# Minibinder contacts on a DUF234 domain-containing protein

This site on a DUF234 domain-containing protein from Bacteroidota mixes aromatic and aliphatic side chains with charged ones. A binder has to cover the greasy surface without stranding polar groups away from water. The starting point here is a helical minibinder of 72 residues. All structures and binding effects, however plausible, are computed rather than measured.

Target sequence: MESILKKDIGGFLSRLETEYHIIRKVRPIFSKPGGRNVKYEIEDNFLHFWFRFIYKNKGAVEIGNFEYLKSLVLRDLPTYSGRFLEKYFTEKLAMSGNWSEIGSYWEKGFKNQIDIVAVNHLEKTALFAEVKRNEKHYSEHQLRIKAQSLLRKLSGYELDYLGLSLKDL

Starting binder sequence: SDEEVEQDIADSFIETLKDKTLTVEQPFQKQFEAYNEIDKKYPDSKLIKLWKIQFNKFLDKLGFNFPGYDNQ

Modelled complex:
Amino acid sequence: MESILKKDIGGFLSRLETEYHIIRKVRPIFSKPGGRNVKYEIEDNFLHFWFRFIYKNKGAVEIGNFEYLKSLVLRDLPTYSGRFLEKYFTEKLAMSGNWSEIGSYWEKGFKNQIDIVAVNHLEKTALFAEVKRNEKHYSEHQLRIKAQSLLRKLSGYELDYLGLSLKDL
Amino acid sequence: SDEEVEQDIADSFIETLKDKTLTVEQPFQKQFEAYNEIDKKYPDSKLIKLWKIQFNKFLDKLGFNFPGYDNQ
Repeated sequence: MESILKKDIGGFLSRLETEYHIIRKVRPIFSKPGGRNVKYEIEDNFLHFWFRFIYKNKGAVEIGNFEYLKSLVLRDLPTYSGRFLEKYFTEKLAMSGNWSEIGSYWEKGFKNQIDIVAVNHLEKTALFAEVKRNEKHYSEHQLRIKAQSLLRKLSGYELDYLGLSLKDL
Repeated sequence: SDEEVEQDIADSFIETLKDKTLTVEQPFQKQFEAYNEIDKKYPDSKLIKLWKIQFNKFLDKLGFNFPGYDNQ
């Protein structure tokens, strides 16, 4: 009756969405409060993973097309690993005590997206970091280009550029 | 390889979905146990270690406790 795994998990996930306020509004670092350049995201990447493949694909789960589900999961796993890695390093940097402000950066249309921007306004230091699963995909040159629009806001700051990857875990 | 680890992660998730007898915390316990086994199979994989770190934080948010994992 109510012993179907899909239904039990689906009800649980729906309650997490509505009762825990897990959808949050995220703004680029340095944006004005109330600005329109925002995105909404599920705060927990594992909840996003479970919600996506159980709730949003309940048709395939119900008919037992698990080969379809596996293909979809395999396609998207690198994206989730990347999100996990970005979260890991953002939290590690936040816990270091070296920064007064930390967040992601992007412009309208998600232009010049930078995974991590960490700033210490007292010491006048800033770190721009890109997170890649494989270090070979990091380009400091590309990161410097993406950060150019922030340099005027950070005039006089000592700036660093960093690539973070699985090897740095 | 990271691809082999990803295959095993996907397989474990699909096997959990196939088991219609699992309720409440049991699917999460099954995933926790599967990630531990994958870590044993690929002891040098940083990918599985990343997954375990993030999954354990998720378990802590949910408040689940089960054999082999004490909520932090």

Substitutions are always in the binder, and each mutant is built on and compared with the best design so far.

## Helix 1 and the adjoining loop

The predicted change in binding for D11E with D19P is a large decrease. Binder Glu11 keeps the salt bridge to target Lys70, and position 19 has no steady target contact before or after, so the direct contacts do not explain the drop. Proline may restrict the loop leading to helix 2.

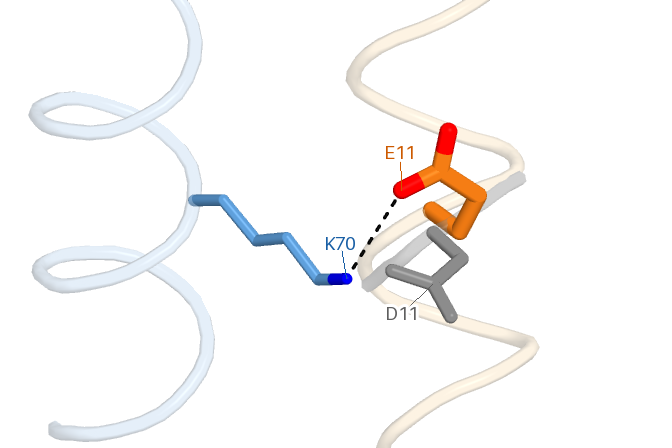
D11E beside target Lys70, with the old side chain in gray, the new one in orange and the target in blue. Only one of the repeated predictions is pictured each time, with dashes for its possible hydrogen bonds; some don't hold up in repeat predictions, and the text doesn't count them.

With A10I and K49E, the binder's modelled hold loosens sharply. Binder Ala10 touches target Leu74, while isoleucine also reaches Lys70, Val73 and Leu77. Binder Glu49 settles against target Leu169, but contacts disappear elsewhere, including that of binder Ile9 with target Leu77. The branched side chain may be too bulky where the helix approaches the target closely.

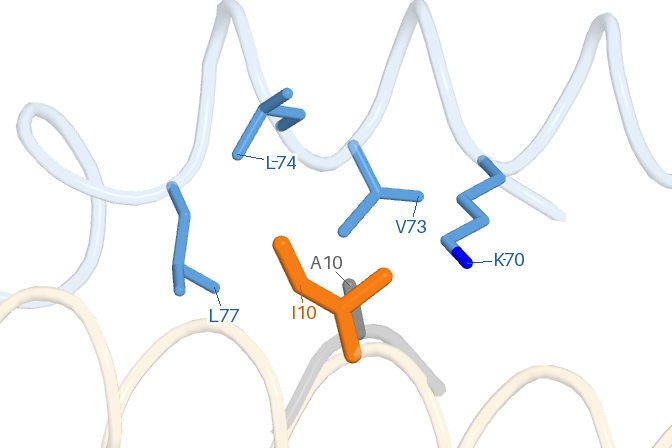
A10I with target Lys70, Val73, Leu74 and Leu77.

With E6R and F13W introduced, predicted affinity falls steeply. Binder Phe13 sits among target Phe49, Trp50, Phe53, Ile54 and Val73. Tryptophan keeps Phe49 and Trp50 but trades the rest for Phe46, which suggests that the larger ring fits this pocket poorly. Binder Arg6 also gives up glutamate's salt bridge to target Arg133.

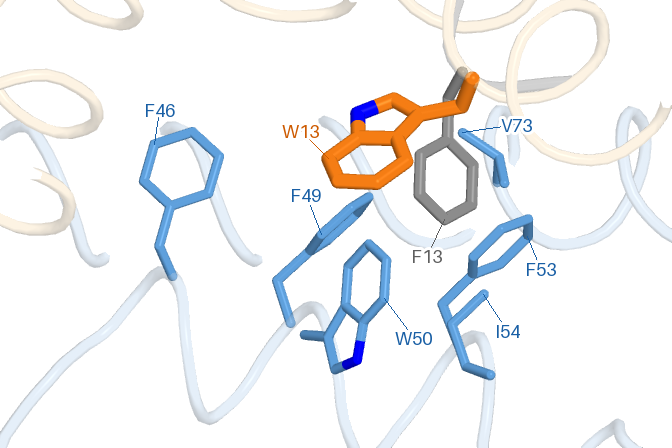
F13W with target Phe46, Phe49, Trp50, Phe53, Ile54 and Val73.

## Helix 2 and the edges of the interface

Against the best design so far, still the starting one, P27F with K61R raises predicted affinity. In helix 2, binder Phe27 keeps proline's contacts with target Ile9 and Trp50 and adds Ile54. In helix 3, binder Arg61 loses the salt bridge to target Asp44, but also the close approach to the like-charged Lys87. Fuller hydrophobic coverage, less repulsion or both could account for the gain. Both substitutions are carried forward.

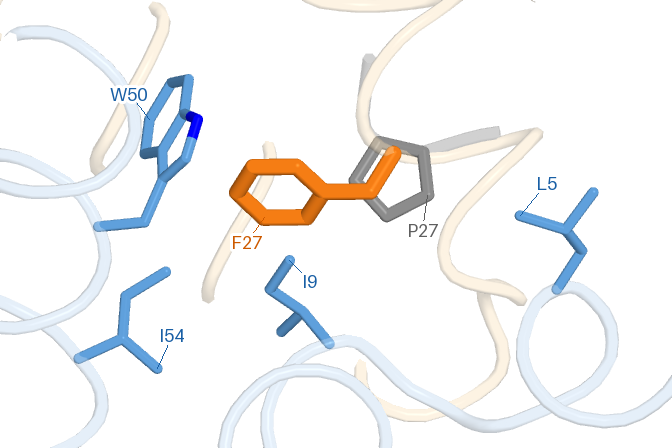
P27F with target Leu5, Ile9, Trp50 and Ile54.

In the predictions, I9L with I53L appears neutral. Binder Leu9 only grazes target Leu77, where isoleucine rests firmly, and binder Leu53 stays against target Tyr88. These positions seem to tolerate a change in branching, but the mutant is not kept.

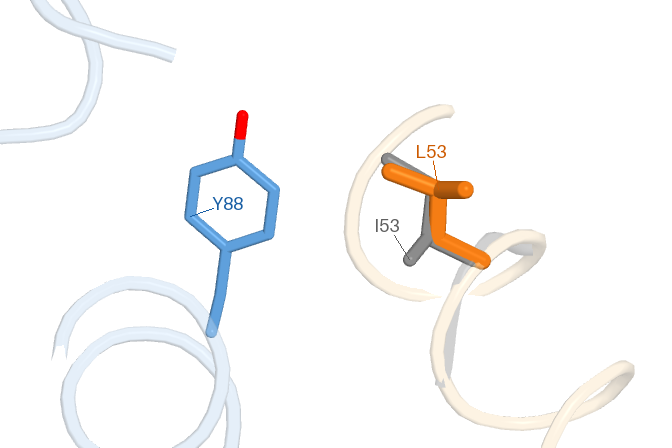
I53L beside target Tyr88.

The D2N and E6R mutant is expected to bind about as well as the best design so far, and is not adopted. Binder position 2 is marginal to the interface either way. Binder Arg6 still lies on target Leu77 and Pro78, without the salt bridge to Arg133. That bridge therefore looks dispensable, making F13W the likelier cause of the earlier drop.

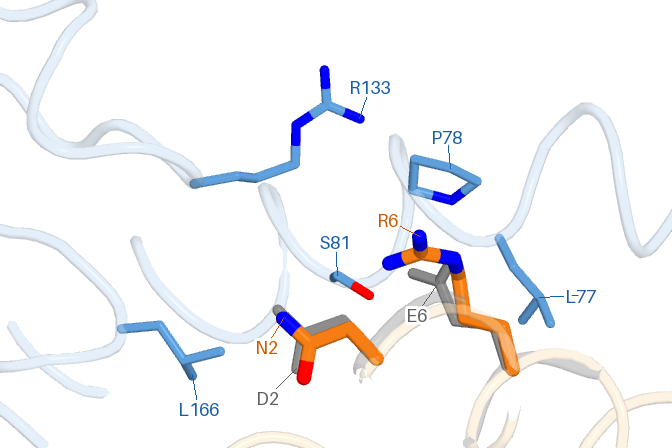
E6R and D2N with target Leu77, Pro78, Ser81, Arg133 and Leu166.

## Around target Trp50 and Ile54

For K57M with F58L, the computed effect on binding is a decrease. Methionine cannot form binder Lys57's salt bridge to target Glu91. Binder Leu58 retains target Asp44, Leu47 and Trp50 but loses the phenylalanine's contact with Phe46. Either the missing charge pair or the reduced packing in helix 3 could be responsible.

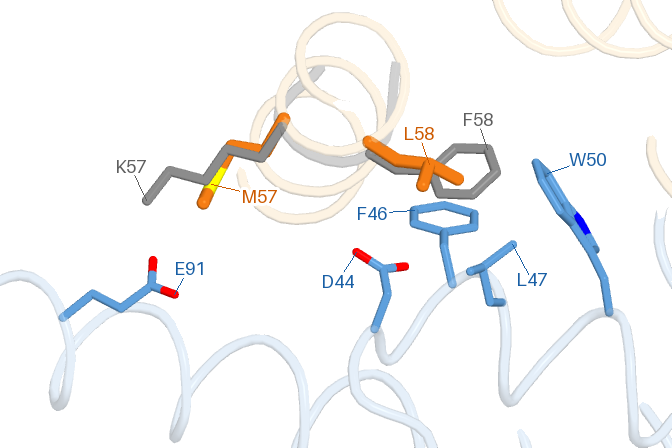
F58L and K57M with target Asp44, Phe46, Leu47, Trp50 and Glu91.

With F28Y and K46R, the predicted grip on the target loosens. Binder Arg46 reproduces lysine's contacts, whereas Tyr28 keeps target Trp50 but loses Ile9 and Phe12. Nearby, the backbone hydrogen bond between binder Val24 and target Lys7 disappears. The added hydroxyl may suit this nonpolar patch poorly and unsettle the start of helix 2.

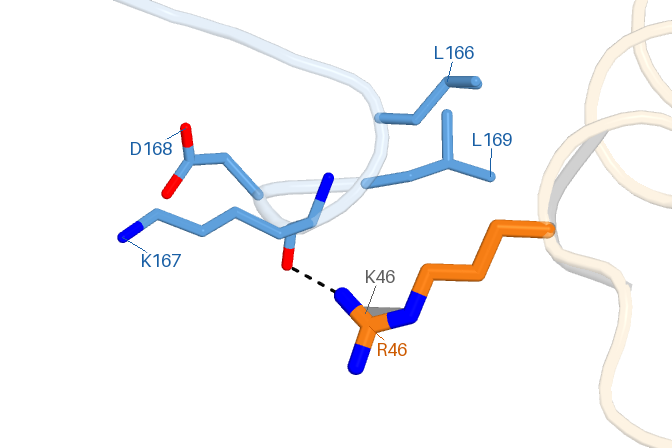
K46R with target Leu166, Lys167, Asp168 and Leu169.

Once I14L and L17Y are introduced, modelled affinity falls. Both of these helix 1 positions lose target Phe66, although binder Tyr17 gains target Ile9 and Leu69. Binder Lys20 also loses its hydrogen bond to the backbone of target Val61. The original aliphatic pair probably matches the surface around target Phe66 better.

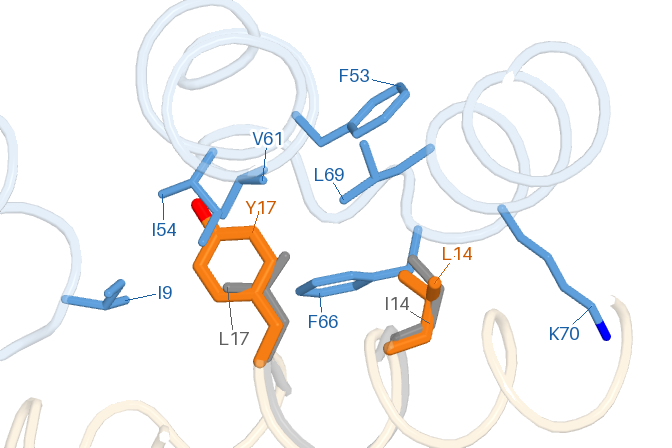
L17Y and I14L with target Ile9, Phe53, Ile54, Val61, Phe66, Leu69 and Lys70.

## Around target Ser81 and Phe49

Relative to the best design so far, E6Y with L62F raises computed affinity. Binder Tyr6 stays on target Leu77 and Pro78 and exchanges the Arg133 salt bridge for a hydrogen bond to Ser81. A ring tipped with a hydroxyl plausibly suits this mixed surface. In helix 3, binder Phe62 meets target Asp44 and Leu47, where leucine meets Phe12. Neither substitution is tested alone, and both are carried forward.

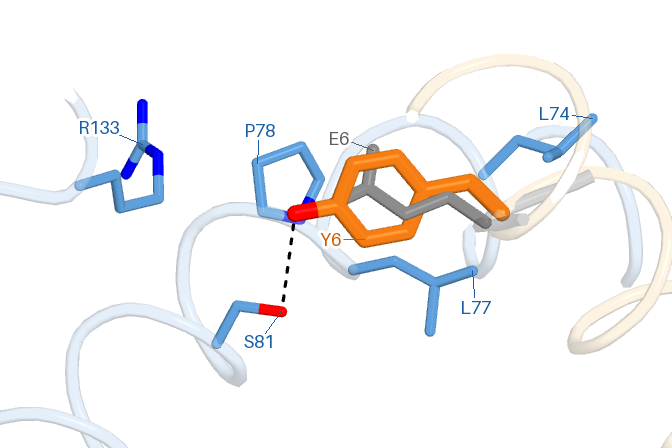
E6Y with target Leu74, Leu77, Pro78, Ser81 and Arg133.

As modelled, E25K with W51Y appears to leave binding about the same. Binder Tyr51 loses tryptophan's contacts with target Phe46 and Tyr80, but keeps Leu77, Phe84 and the Ser81 hydrogen bond. A new hydrogen bond to the backbone of target Leu77 may compensate. Binder Lys25 largely lets go of target Leu5. The mutant is not kept.

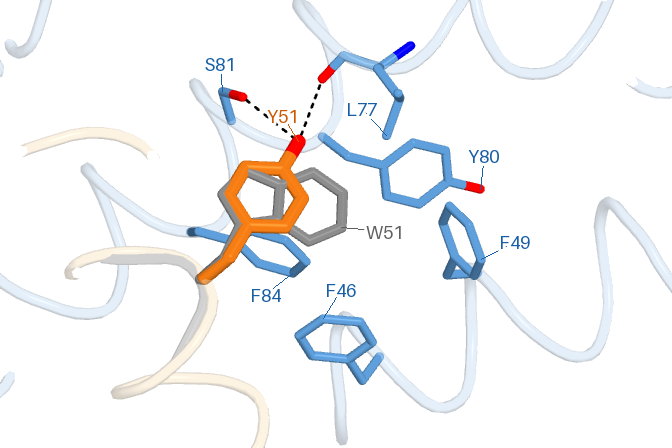
W51Y with target Phe46, Phe49, Leu77, Tyr80, Ser81 and Phe84.

The F13Y and W51E mutant is predicted to bind more weakly than the best design so far. Binder Tyr13 touches only target Phe46 and Phe49, leaving most of phenylalanine's pocket, perhaps because a hydroxyl is costly to bury there. Binder Glu51 keeps the hydrogen bond to target Ser81 but none of the ring's packing. Either loss could matter.

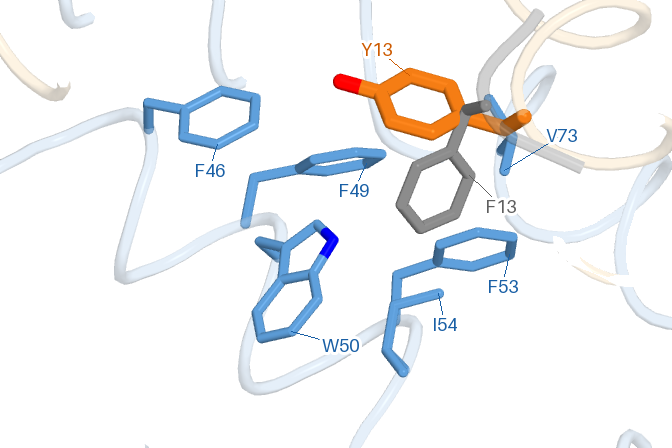
F13Y with target Phe46, Phe49, Trp50, Phe53, Ile54 and Val73.

## The target's termini and the Asp44 patch

The predicted result of K46Y with F58M is a decrease in binding. Binder Tyr46 lies along the target's C-terminal residues without lysine's hydrogen bond to the Lys167 backbone. Binder Met58 loses target Leu47, and the neighbouring binder Phe62 loses target Asp44. Like leucine, methionine may fill this patch less completely than a phenyl ring.

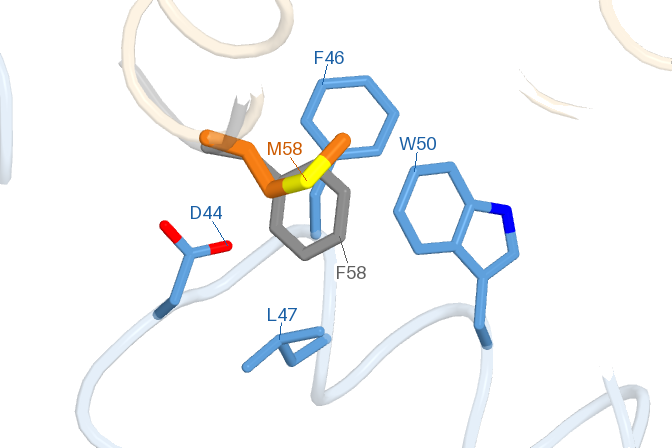
F58M with target Asp44, Phe46, Leu47 and Trp50.

With V24L and K46G, the computed hold is essentially unchanged. Binder Leu24 keeps the backbone hydrogen bond to target Lys7 and the contacts with Ile9 and Phe12, exchanging Leu5 for Asp8. Binder Gly46 gives up nearly all of lysine's contacts, which suggests that they contribute little and points toward F58M in the previous mutant. Neither substitution is retained.

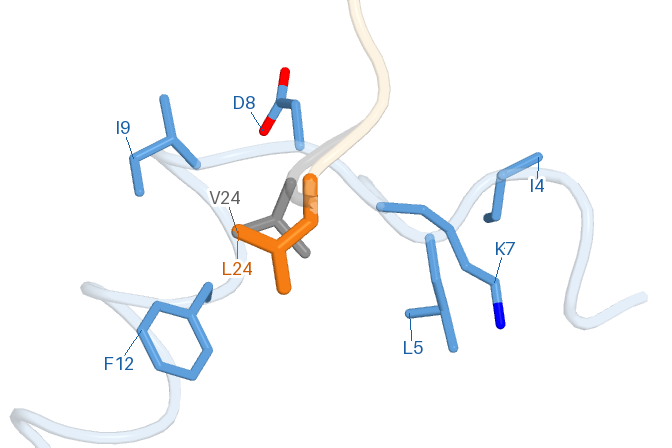
V24L with target Ile4, Leu5, Lys7, Asp8, Ile9 and Phe12.

With D11M and F58Y in place, predicted affinity drops sharply. Binder Met11 touches target Lys70 but cannot pair with its charge, and binder Tyr58 loses target Phe46 and Trp50. The whole binder shifts, and its Thr23 and Val24 lose contacts near the target's N-terminus. The lost salt bridge, the added hydroxyl or both may drive the movement.

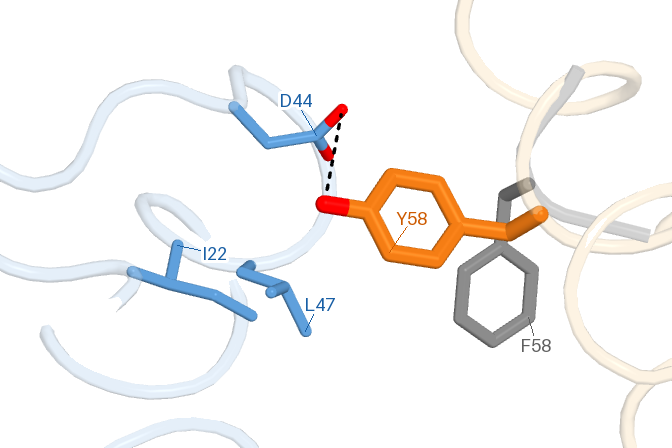
F58Y with target Ile22, Asp44 and Leu47, the old binder overlaid on the new pose.

## The whole interface

The best design overall carries E6Y, P27F, K61R and L62F. It is predicted to bind far better than the starting design, and its interface is modelled with confidence.

Final binder sequence: SDEEVYQDIADSFIETLKDKTLTVEQFFQKQFEAYNEIDKKYPDSKLIKLWKIQFNKFLDRFGFNFPGYDNQ

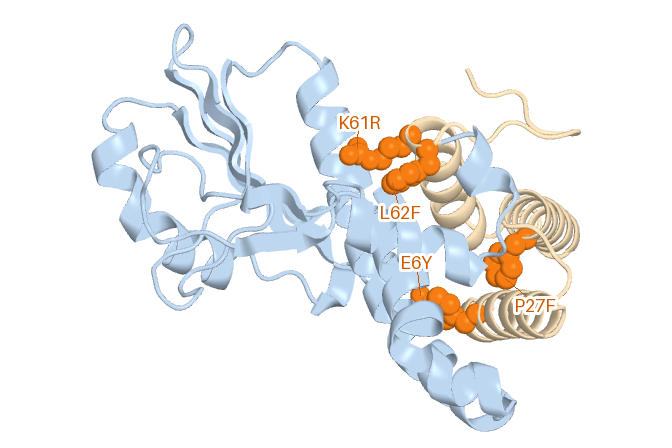
The final complex, with the target in pale blue, the binder in pale orange and the side chains that differ from the start as orange spheres.

The predictions favor a broad hydrophobic face with closely matched shapes. On the binder, that means phenylalanine at 13 for the pocket around target Phe53, at 28 for target Ile9 and Phe12, and at 58 for target Phe46, Leu47 and Trp50. Binder position 51 suits an aromatic ring that can hydrogen-bond to target Ser81, either tryptophan or tyrosine. Helix 1 fares best with a small residue at 10, aspartate at 11, isoleucine at 14 and leucine at 17. The predicted gains come with added rings at binder positions 6, 27 and 62, together with arginine at 61, while positions 9, 24, 25, 46 and 53 tolerate some change.

The predictions disfavor replacing binder Phe13, Phe28 or Phe58, even with tyrosine. They also argue against bulk at binder position 10, proline at 19, glutamate at 51 and removing the charges that face target Lys70 and Glu91. Because every mutant pairs two substitutions, each of these single-position preferences remains an inference.